The binder covers a broad surface of LptC, a bacterial lipopolysaccharide export protein. That surface spans several strands, the loops beside them and neighbouring helices, and it mixes nonpolar patches with charged and polar side chains.

The target sequence is MYWYKAVRKTILNTSVLLLLGSGYACNKPEIKETGAELKYFDIKGYFNQEATRLVKLDPEVTKSVSHNGTSESKKVHVKSWQQELNLFAESDINKPAWRNSYTIKNDADSTVYTAKDPELKTRQIVIKKQGDKITAVTIVNNTHNFLYNTSERLVYLPGQYYSIDKKQQVKVMGANDYRVKGDF

The starting minibinder, with 65 residues and two helices, is WKLIKIIQLMKQMFEFLKNNKFLIEQFKEFASEETSEQGEEMKKEYKKIKKYFKKILIKLIFLLI

This is the structural model for those sequences.
Amino acid sequence: MYWYKAVRKTILNTSVLLLLGSGYACNKPEIKETGAELKYFDIKGYFNQEATRLVKLDPEVTKSVSHNGTSESKKVHVKSWQQELNLFAESDINKPAWRNSYTIKNDADSTVYTAKDPELKTRQIVIKKQGDKITAVTIVNNTHNFLYNTSERLVYLPGQYYSIDKKQQVKVMGANDYRVKGDF
Amino acid sequence: WKLIKIIQLMKQMFEFLKNNKFLIEQFKEFASEETSEQGEEMKKEYKKIKKYFKKILIKLIFLLI
Repeated sequence: MYWYKAVRKTILNTSVLLLLGSGYACNKPEIKETGAELKYFDIKGYFNQEATRLVKLDPEVTKSVSHNGTSESKKVHVKSWQQELNLFAESDINKPAWRNSYTIKNDADSTVYTAKDPELKTRQIVIKKQGDKITAVTIVNNTHNFLYNTSERLVYLPGQYYSIDKKQQVKVMGANDYRVKGDF
Repeated sequence: WKLIKIIQLMKQMFEFLKNNKFLIEQFKEFASEETSEQGEEMKKEYKKIKKYFKKILIKLIFLLI
């Protein structure tokens, strides 16, 4: 009986770990769905390209981090621009299931994608342009479920700054307000 | 149906934890002693959240059995 309970606990813990890992594996990350047939702007491709450019440039950044109003600022060289901009790259809306899920508003200087369905994570993407050059990208993401709520605002101005603002509320815990900003 | 909802919740929990780990790394890699202390507090919160999510998942899996 005692051995059975220990084995049962081990199986449950392993199953939880496998399910968490399997959820990530279901979305094969090596799939290249860029450029040729995308309905929406290639956010993933753009931010991967910017990360590569910034690795080569290796700029000194005035980086600010904040947690619940307590903040610190320091000049640094970012160790991995791919990781630094990953939240931006992952806000890609070119998923087959989302093909018709966003309205598109095009002006000479901007493109705005707005989610039609209130349950979609990415709520809005605003892309500002001057000619063919992107001058600003703003992304708003929300997640709501029975355990937590999150709200994210991602801003990228090439050559000027990037910022990540995240508010999260876990149901049985206090709210957390995070900010990461890098000034070039 | 219940299984589908549990799988969806698990995917959201995984994404949440991954994003929190990214935030912790931002504070740790920032390298100041004060920022490192902030990172340690965030790490404690991360561990509390992870334990809470694991507890809920075990309960949900048990209800399926």

The structures and binding effects here are computed, and however believable, none has been measured. Each round makes one or more replacements in the binder and is compared with the parent sequence, the best design up to that point.

What happens when the first round combines Phe16Leu, Phe27Trp and Glu37Lys?

Predicted affinity rises, and all three are carried forward. In the first helix, Trp27 keeps the phenylalanine's contacts with target Val65, Ser66 and His67, and its larger ring also reaches Tyr178. Leu16 stays against target Tyr148 and Gln168 but gives up Thr150 and Val170. Position 37, in the second helix, makes no lasting contact either way. The added aromatic contact may help, though no replacement is tested alone.

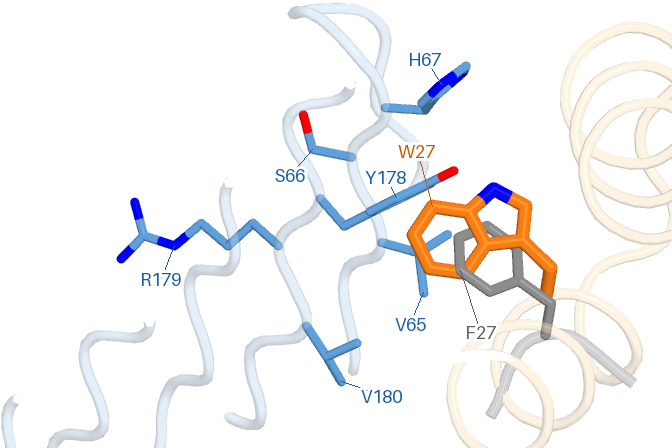
Phe27Trp near target Val65, Ser66, His67 and Tyr178, with the old side chain gray, the new one orange and target residues blue. Here and below, any dashes link polar atoms that lie close in one sampled model; a bond that most other predictions lack is treated as absent in the text.

How does Glu34Thr, early in the second helix, fare?

Predicted affinity falls. The glutamate only grazes target Thr70, and threonine has no steady partner. Nearby, binder Ser32 and Thr35 lose their hydrogen bonds to target Glu72, suggesting an indirect cost.

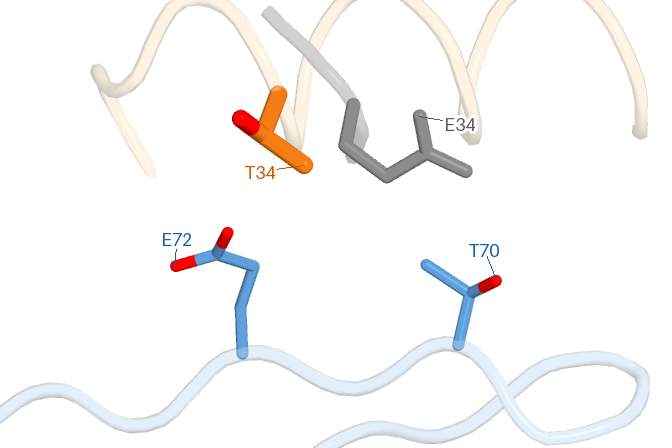
Glu34Thr beside target Thr70 and Glu72.

What does Lys5Glu do in the first helix?

Predicted affinity is essentially unchanged, and the parent sequence stays. Neither side chain engages the target, which probably explains why the charge can be reversed.

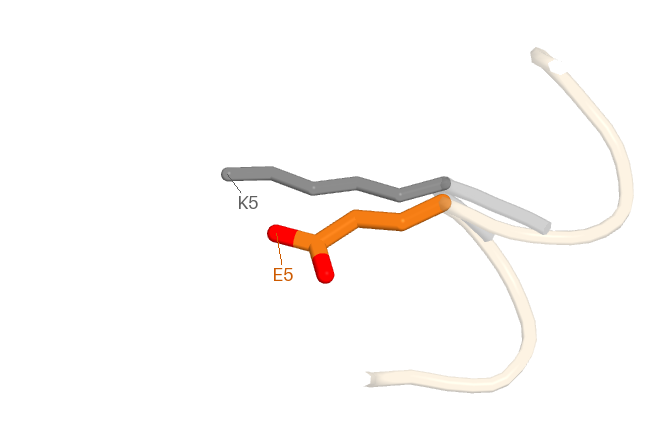
Lys5Glu, with no target residue close enough to draw.

What comes of Leu16His, Gln38Asp and Leu57Ala together?

Predicted affinity holds about level, so the set is not adopted. His16 meets target Tyr148 and Gln168 as leucine does. In the second helix, Asp38 turns a glancing contact with target His67 into a hydrogen bond, while the small Ala57 loses target Leu20 and only brushes Val16. Gains and losses may cancel.

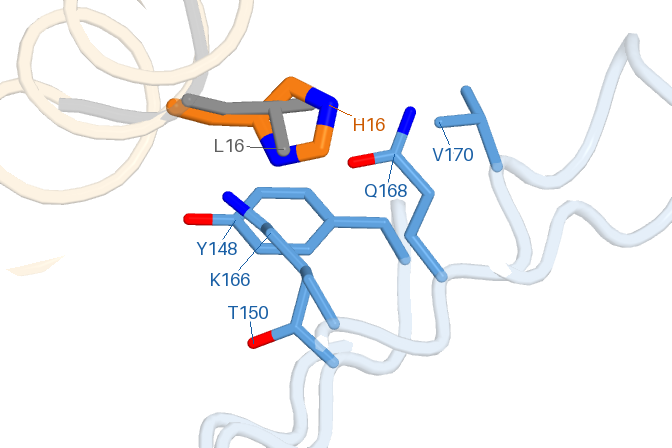
Leu16His near target Tyr148, Gln168 and Val170.

How does the binder respond to Gln12Val, Glu15Lys and Ala31Arg?

Predicted affinity falls sharply. In the first helix, Val12 cannot make glutamine's side-chain hydrogen bond to target Asn145. Lys15 finds a salt bridge with target Glu90, but puts a positive charge beside Lys121, the glutamate's former partner. Arg31, in the connecting loop, loses alanine's faint contact with target Glu72. Either helix replacement could account for the drop.

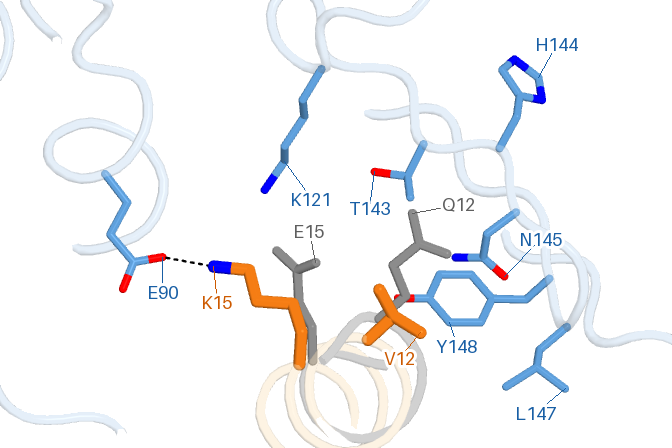
Gln12Val and Glu15Lys near target Glu90, Lys121, Asn145 and Tyr148.

What about Phe22His in the first helix?

This time predicted affinity falls. Phenylalanine rests against target Glu84, Leu87 and Ile164, whereas histidine leaves them and hydrogen-bonds to the backbone of Gln83. That bond apparently does not repay the lost nonpolar contact.

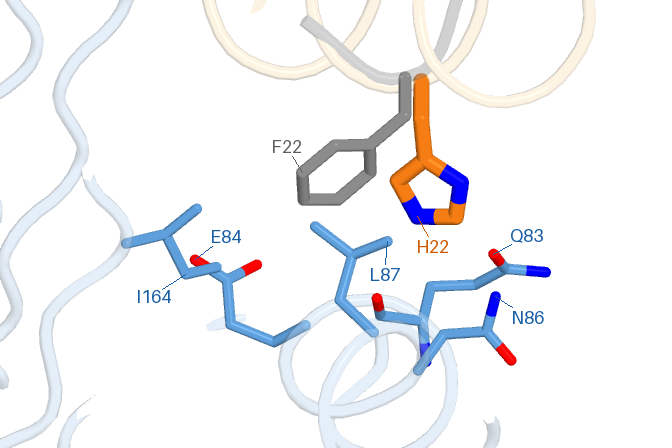
Phe22His among target Gln83, Glu84, Leu87 and Ile164.

Where do Lys18Glu, Asn20Ser and Glu45Leu lead?

They bring a steep fall in predicted affinity. In the first helix, Glu18 forfeits the salt bridge to target Glu90, while Ser20 preserves the hydrogen bond to Gln168. In the second, Leu45 touches target Asn176 but loses Met173 and the hydrogen bond to Tyr178. The lost polar pairings are plausible causes, though their shares are unknown.

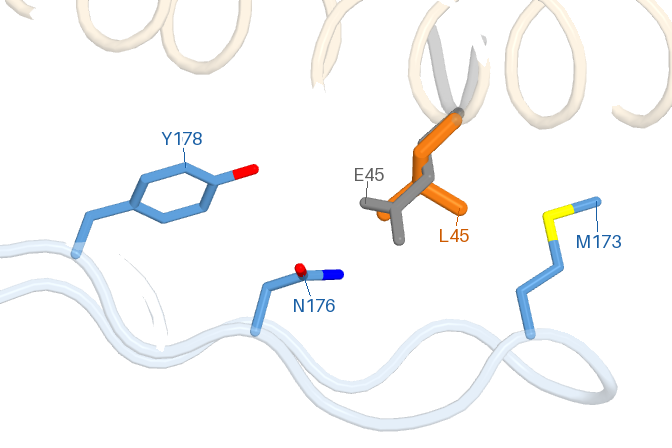
Glu45Leu near target Met173, Asn176 and Tyr178.

What is the effect of Leu16Met?

Predicted affinity falls. Methionine touches target Tyr148 and Gln168, as the other residues tried here do, so its own contacts do not explain the result. Elsewhere, binder Asn19 loses its hydrogen bond to target Glu152.

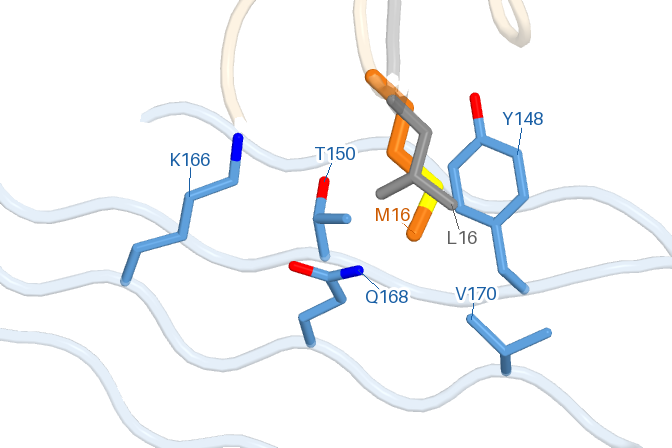
Leu16Met near target Tyr148, Gln168 and Val170.

What follows from Trp1Ile, Trp27Asn and Phe30Tyr?

Predicted affinity falls, and the binder shifts on the target. Position 1, at the chain's tip, remains unengaged. The small Asn27 retains only target Val65, losing Ser66, His67 and Tyr178. In the loop, Tyr30 adds a hydrogen bond to target Glu72 and reaches Val76 but leaves Ser64 and Ser73. Removing the large ring at 27 is a likely, though unisolated, cause.

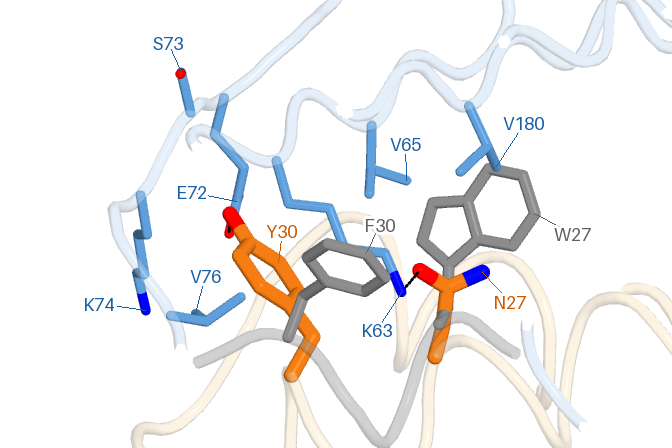
Phe30Tyr and Trp27Asn near target Lys63, Val65, Glu72 and Lys74, with the old binder overlaid on the new pose.

How does Phe14Gln, in the first helix, turn out?

The round ends with a fall in predicted affinity. Phenylalanine lies against target Gly23 and Tyr24, while the polar glutamine finds no steady partner. The binder's hydrogen bonds to target Glu72 also disappear, so the cost may not be purely local.

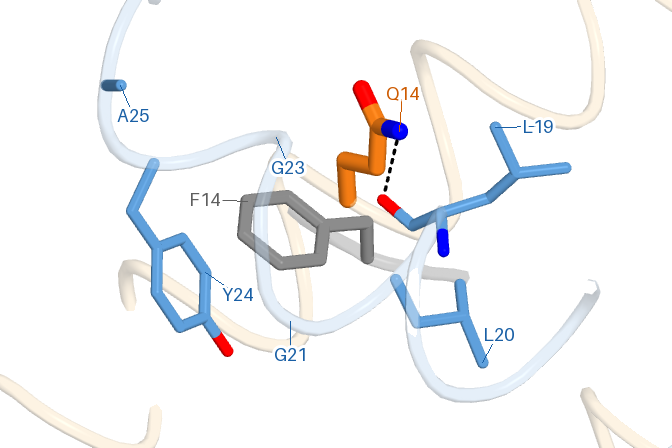
Phe14Gln beside target Leu20, Gly23 and Tyr24.

What do Gln12Thr, Met13Leu and Phe22Trp do to the first helix?

Predicted affinity falls a long way. The shorter Thr12 touches target Leu147 and Tyr148 but loses the hydrogen bonds to Asn145 and Tyr148. Leu13 keeps methionine's contact with target Leu147. Trp22 retains target Leu87 and Ile164, exchanging Glu84 for a hydrogen bond to the Gln83 backbone. Losing Gln12 again accompanies a large drop, but again alongside other replacements.

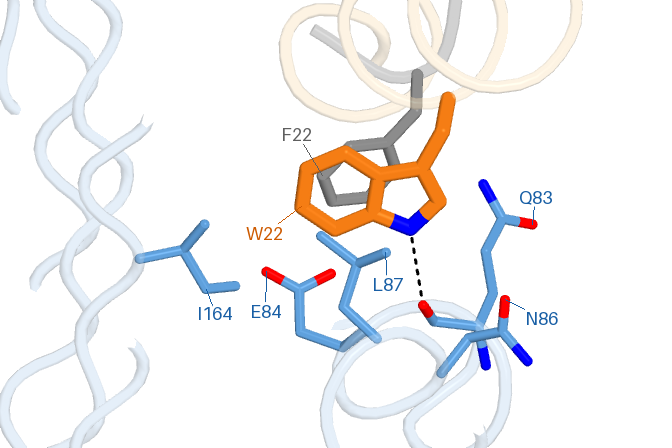
Phe22Trp among target Gln83, Glu84, Leu87 and Ile164.

And Lys18Arg with Phe22Ser and Tyr52His?

The fall in predicted affinity is large. Arg18 maintains the salt bridge to target Glu90, but little Ser22 abandons Glu84, Leu87 and Ile164 and merely skims Gln83. In the second helix, His52 leaves target Leu147, keeps Val172, gains Met173 and hydrogen-bonds to the Lys171 backbone. Reduced nonpolar coverage is a reasonable explanation.

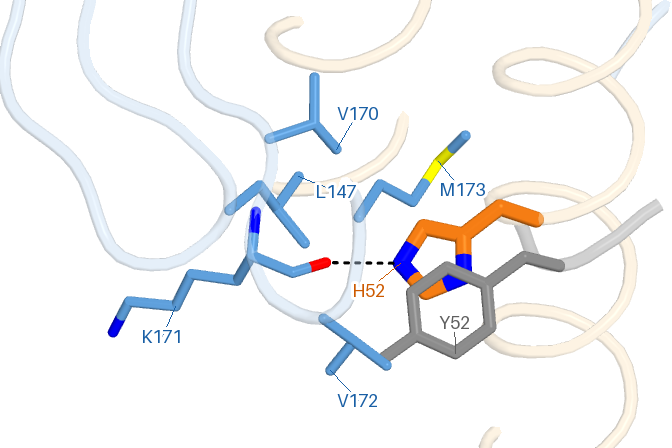
Tyr52His near target Leu147, Lys171, Val172 and Met173.

What does Gln26Leu bring, late in the first helix?

Predicted affinity falls heavily. Glutamine hydrogen-bonds to target Lys63 and touches Val180. Leucine can bond to Lys63 only through its backbone, and lies against Gln83 and Glu84 instead of Val180. Farther away, binder Gln12 loses its bond to target Asn145. Position 26 seems to need a polar tip.

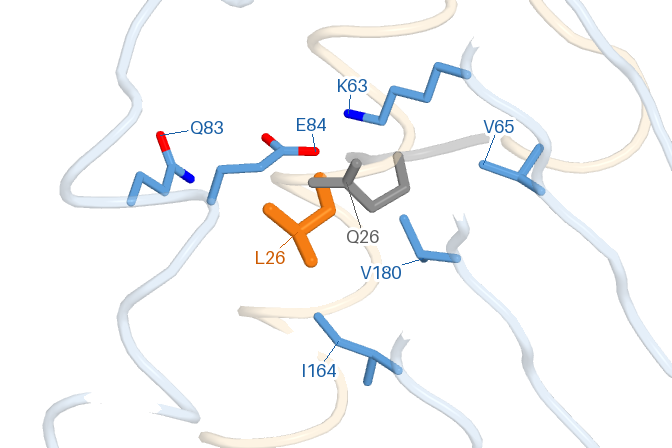
Gln26Leu among target Lys63, Gln83, Glu84 and Val180.

How does Trp1Met fare?

Predicted affinity rises, and this becomes the parent sequence. Methionine settles against target Phe146, whereas tryptophan, like the isoleucine tried earlier, has no lasting contact. Perhaps its flexible, unbranched chain reaches the ring more easily. Binder Tyr52 also gains target Val170, and binder Ile61 gains target Leu19.

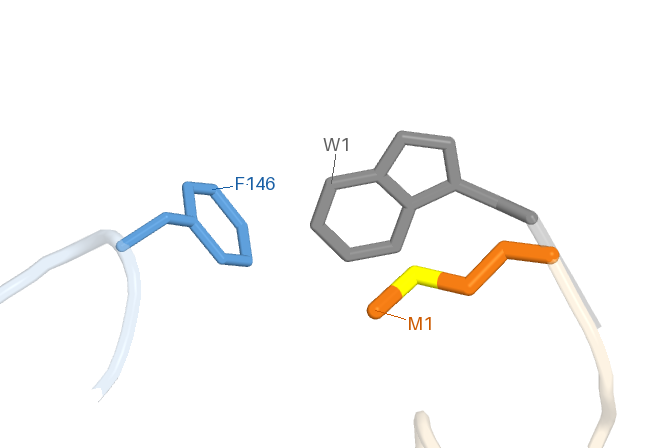
Trp1Met beside target Phe146.

What results from Gln38Val?

Predicted affinity falls. Glutamine only brushes target His67 and Thr70, while valine meets Val65, Ser66, Thr70, Ser71 and Glu72. However, binder Glu15 and Lys18 lose their salt bridges to target Lys121 and Glu90. The local gain may come at the expense of fit elsewhere.

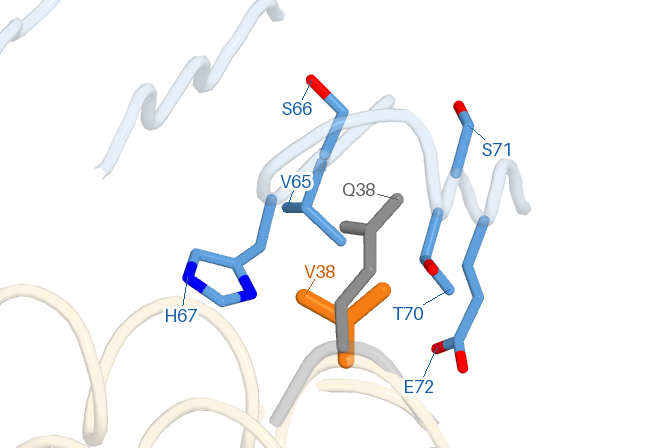
Gln38Val near target Val65, Ser66, Thr70 and Glu72, with the old binder overlaid on the new pose.

What does Ile49His do in the second helix?

Predicted affinity falls markedly. Both residues touch target Val170 and Met173, but a polar ring probably suits those greasy side chains less well. Binder Asn19 also loses its hydrogen bonds to target Glu152 and Lys166.

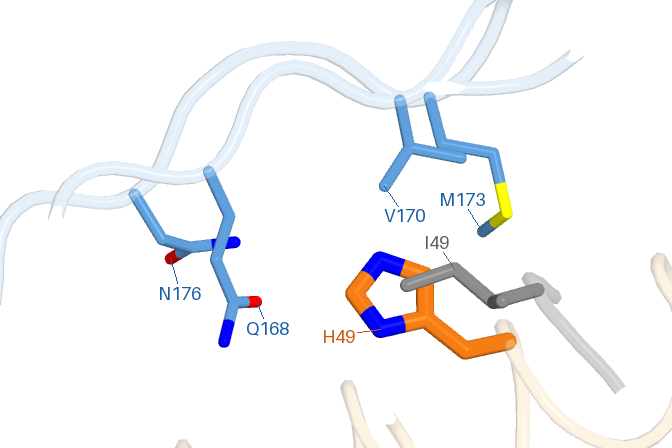
Ile49His near target Val170 and Met173.

The best design overall carries Trp1Met, Phe16Leu, Phe27Trp and Glu37Lys. Its modelled interface is confident, and its predicted affinity is far above that of the start.

Its sequence is MKLIKIIQLMKQMFELLKNNKFLIEQWKEFASEETSKQGEEMKKEYKKIKKYFKKILIKLIFLLI

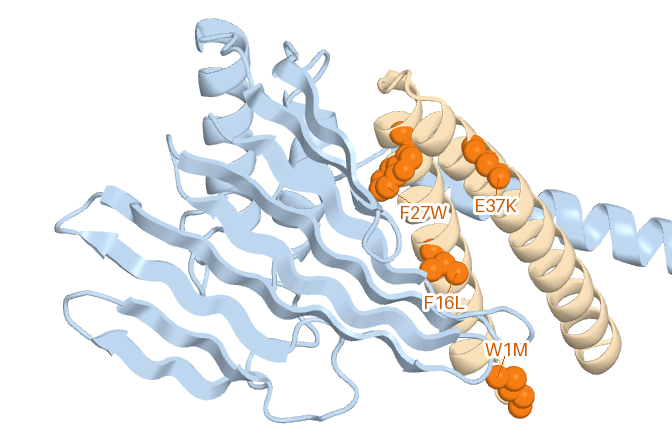
The final complex, with the target pale blue, the binder pale orange and side chains that differ from the start as orange spheres.

What, then, does this target want from a binder?

The predictions favor nonpolar side chains over its nonpolar patches: binder Phe22 against target Leu87 and Ile164, binder Ile49 against target Val170 and Met173, and binder Met1 against target Phe146. They also prefer phenylalanine to glutamine at 14, and leucine to methionine at 16. Binder Trp27, Phe30 and Tyr52 supply broad aromatic contacts, though they are varied only in combinations.

Among polar contacts, the predictions most clearly favor binder Gln26 bonding to target Lys63. Combined rounds also support keeping binder Gln12, Glu15, Lys18 and Glu45, paired respectively with target Asn145, Lys121, Glu90 and Tyr178. They argue against histidine at 22 or 49, leucine at 26, and replacements that disturb the hydrogen bonds to target Glu72 or win local contacts while distant salt bridges break.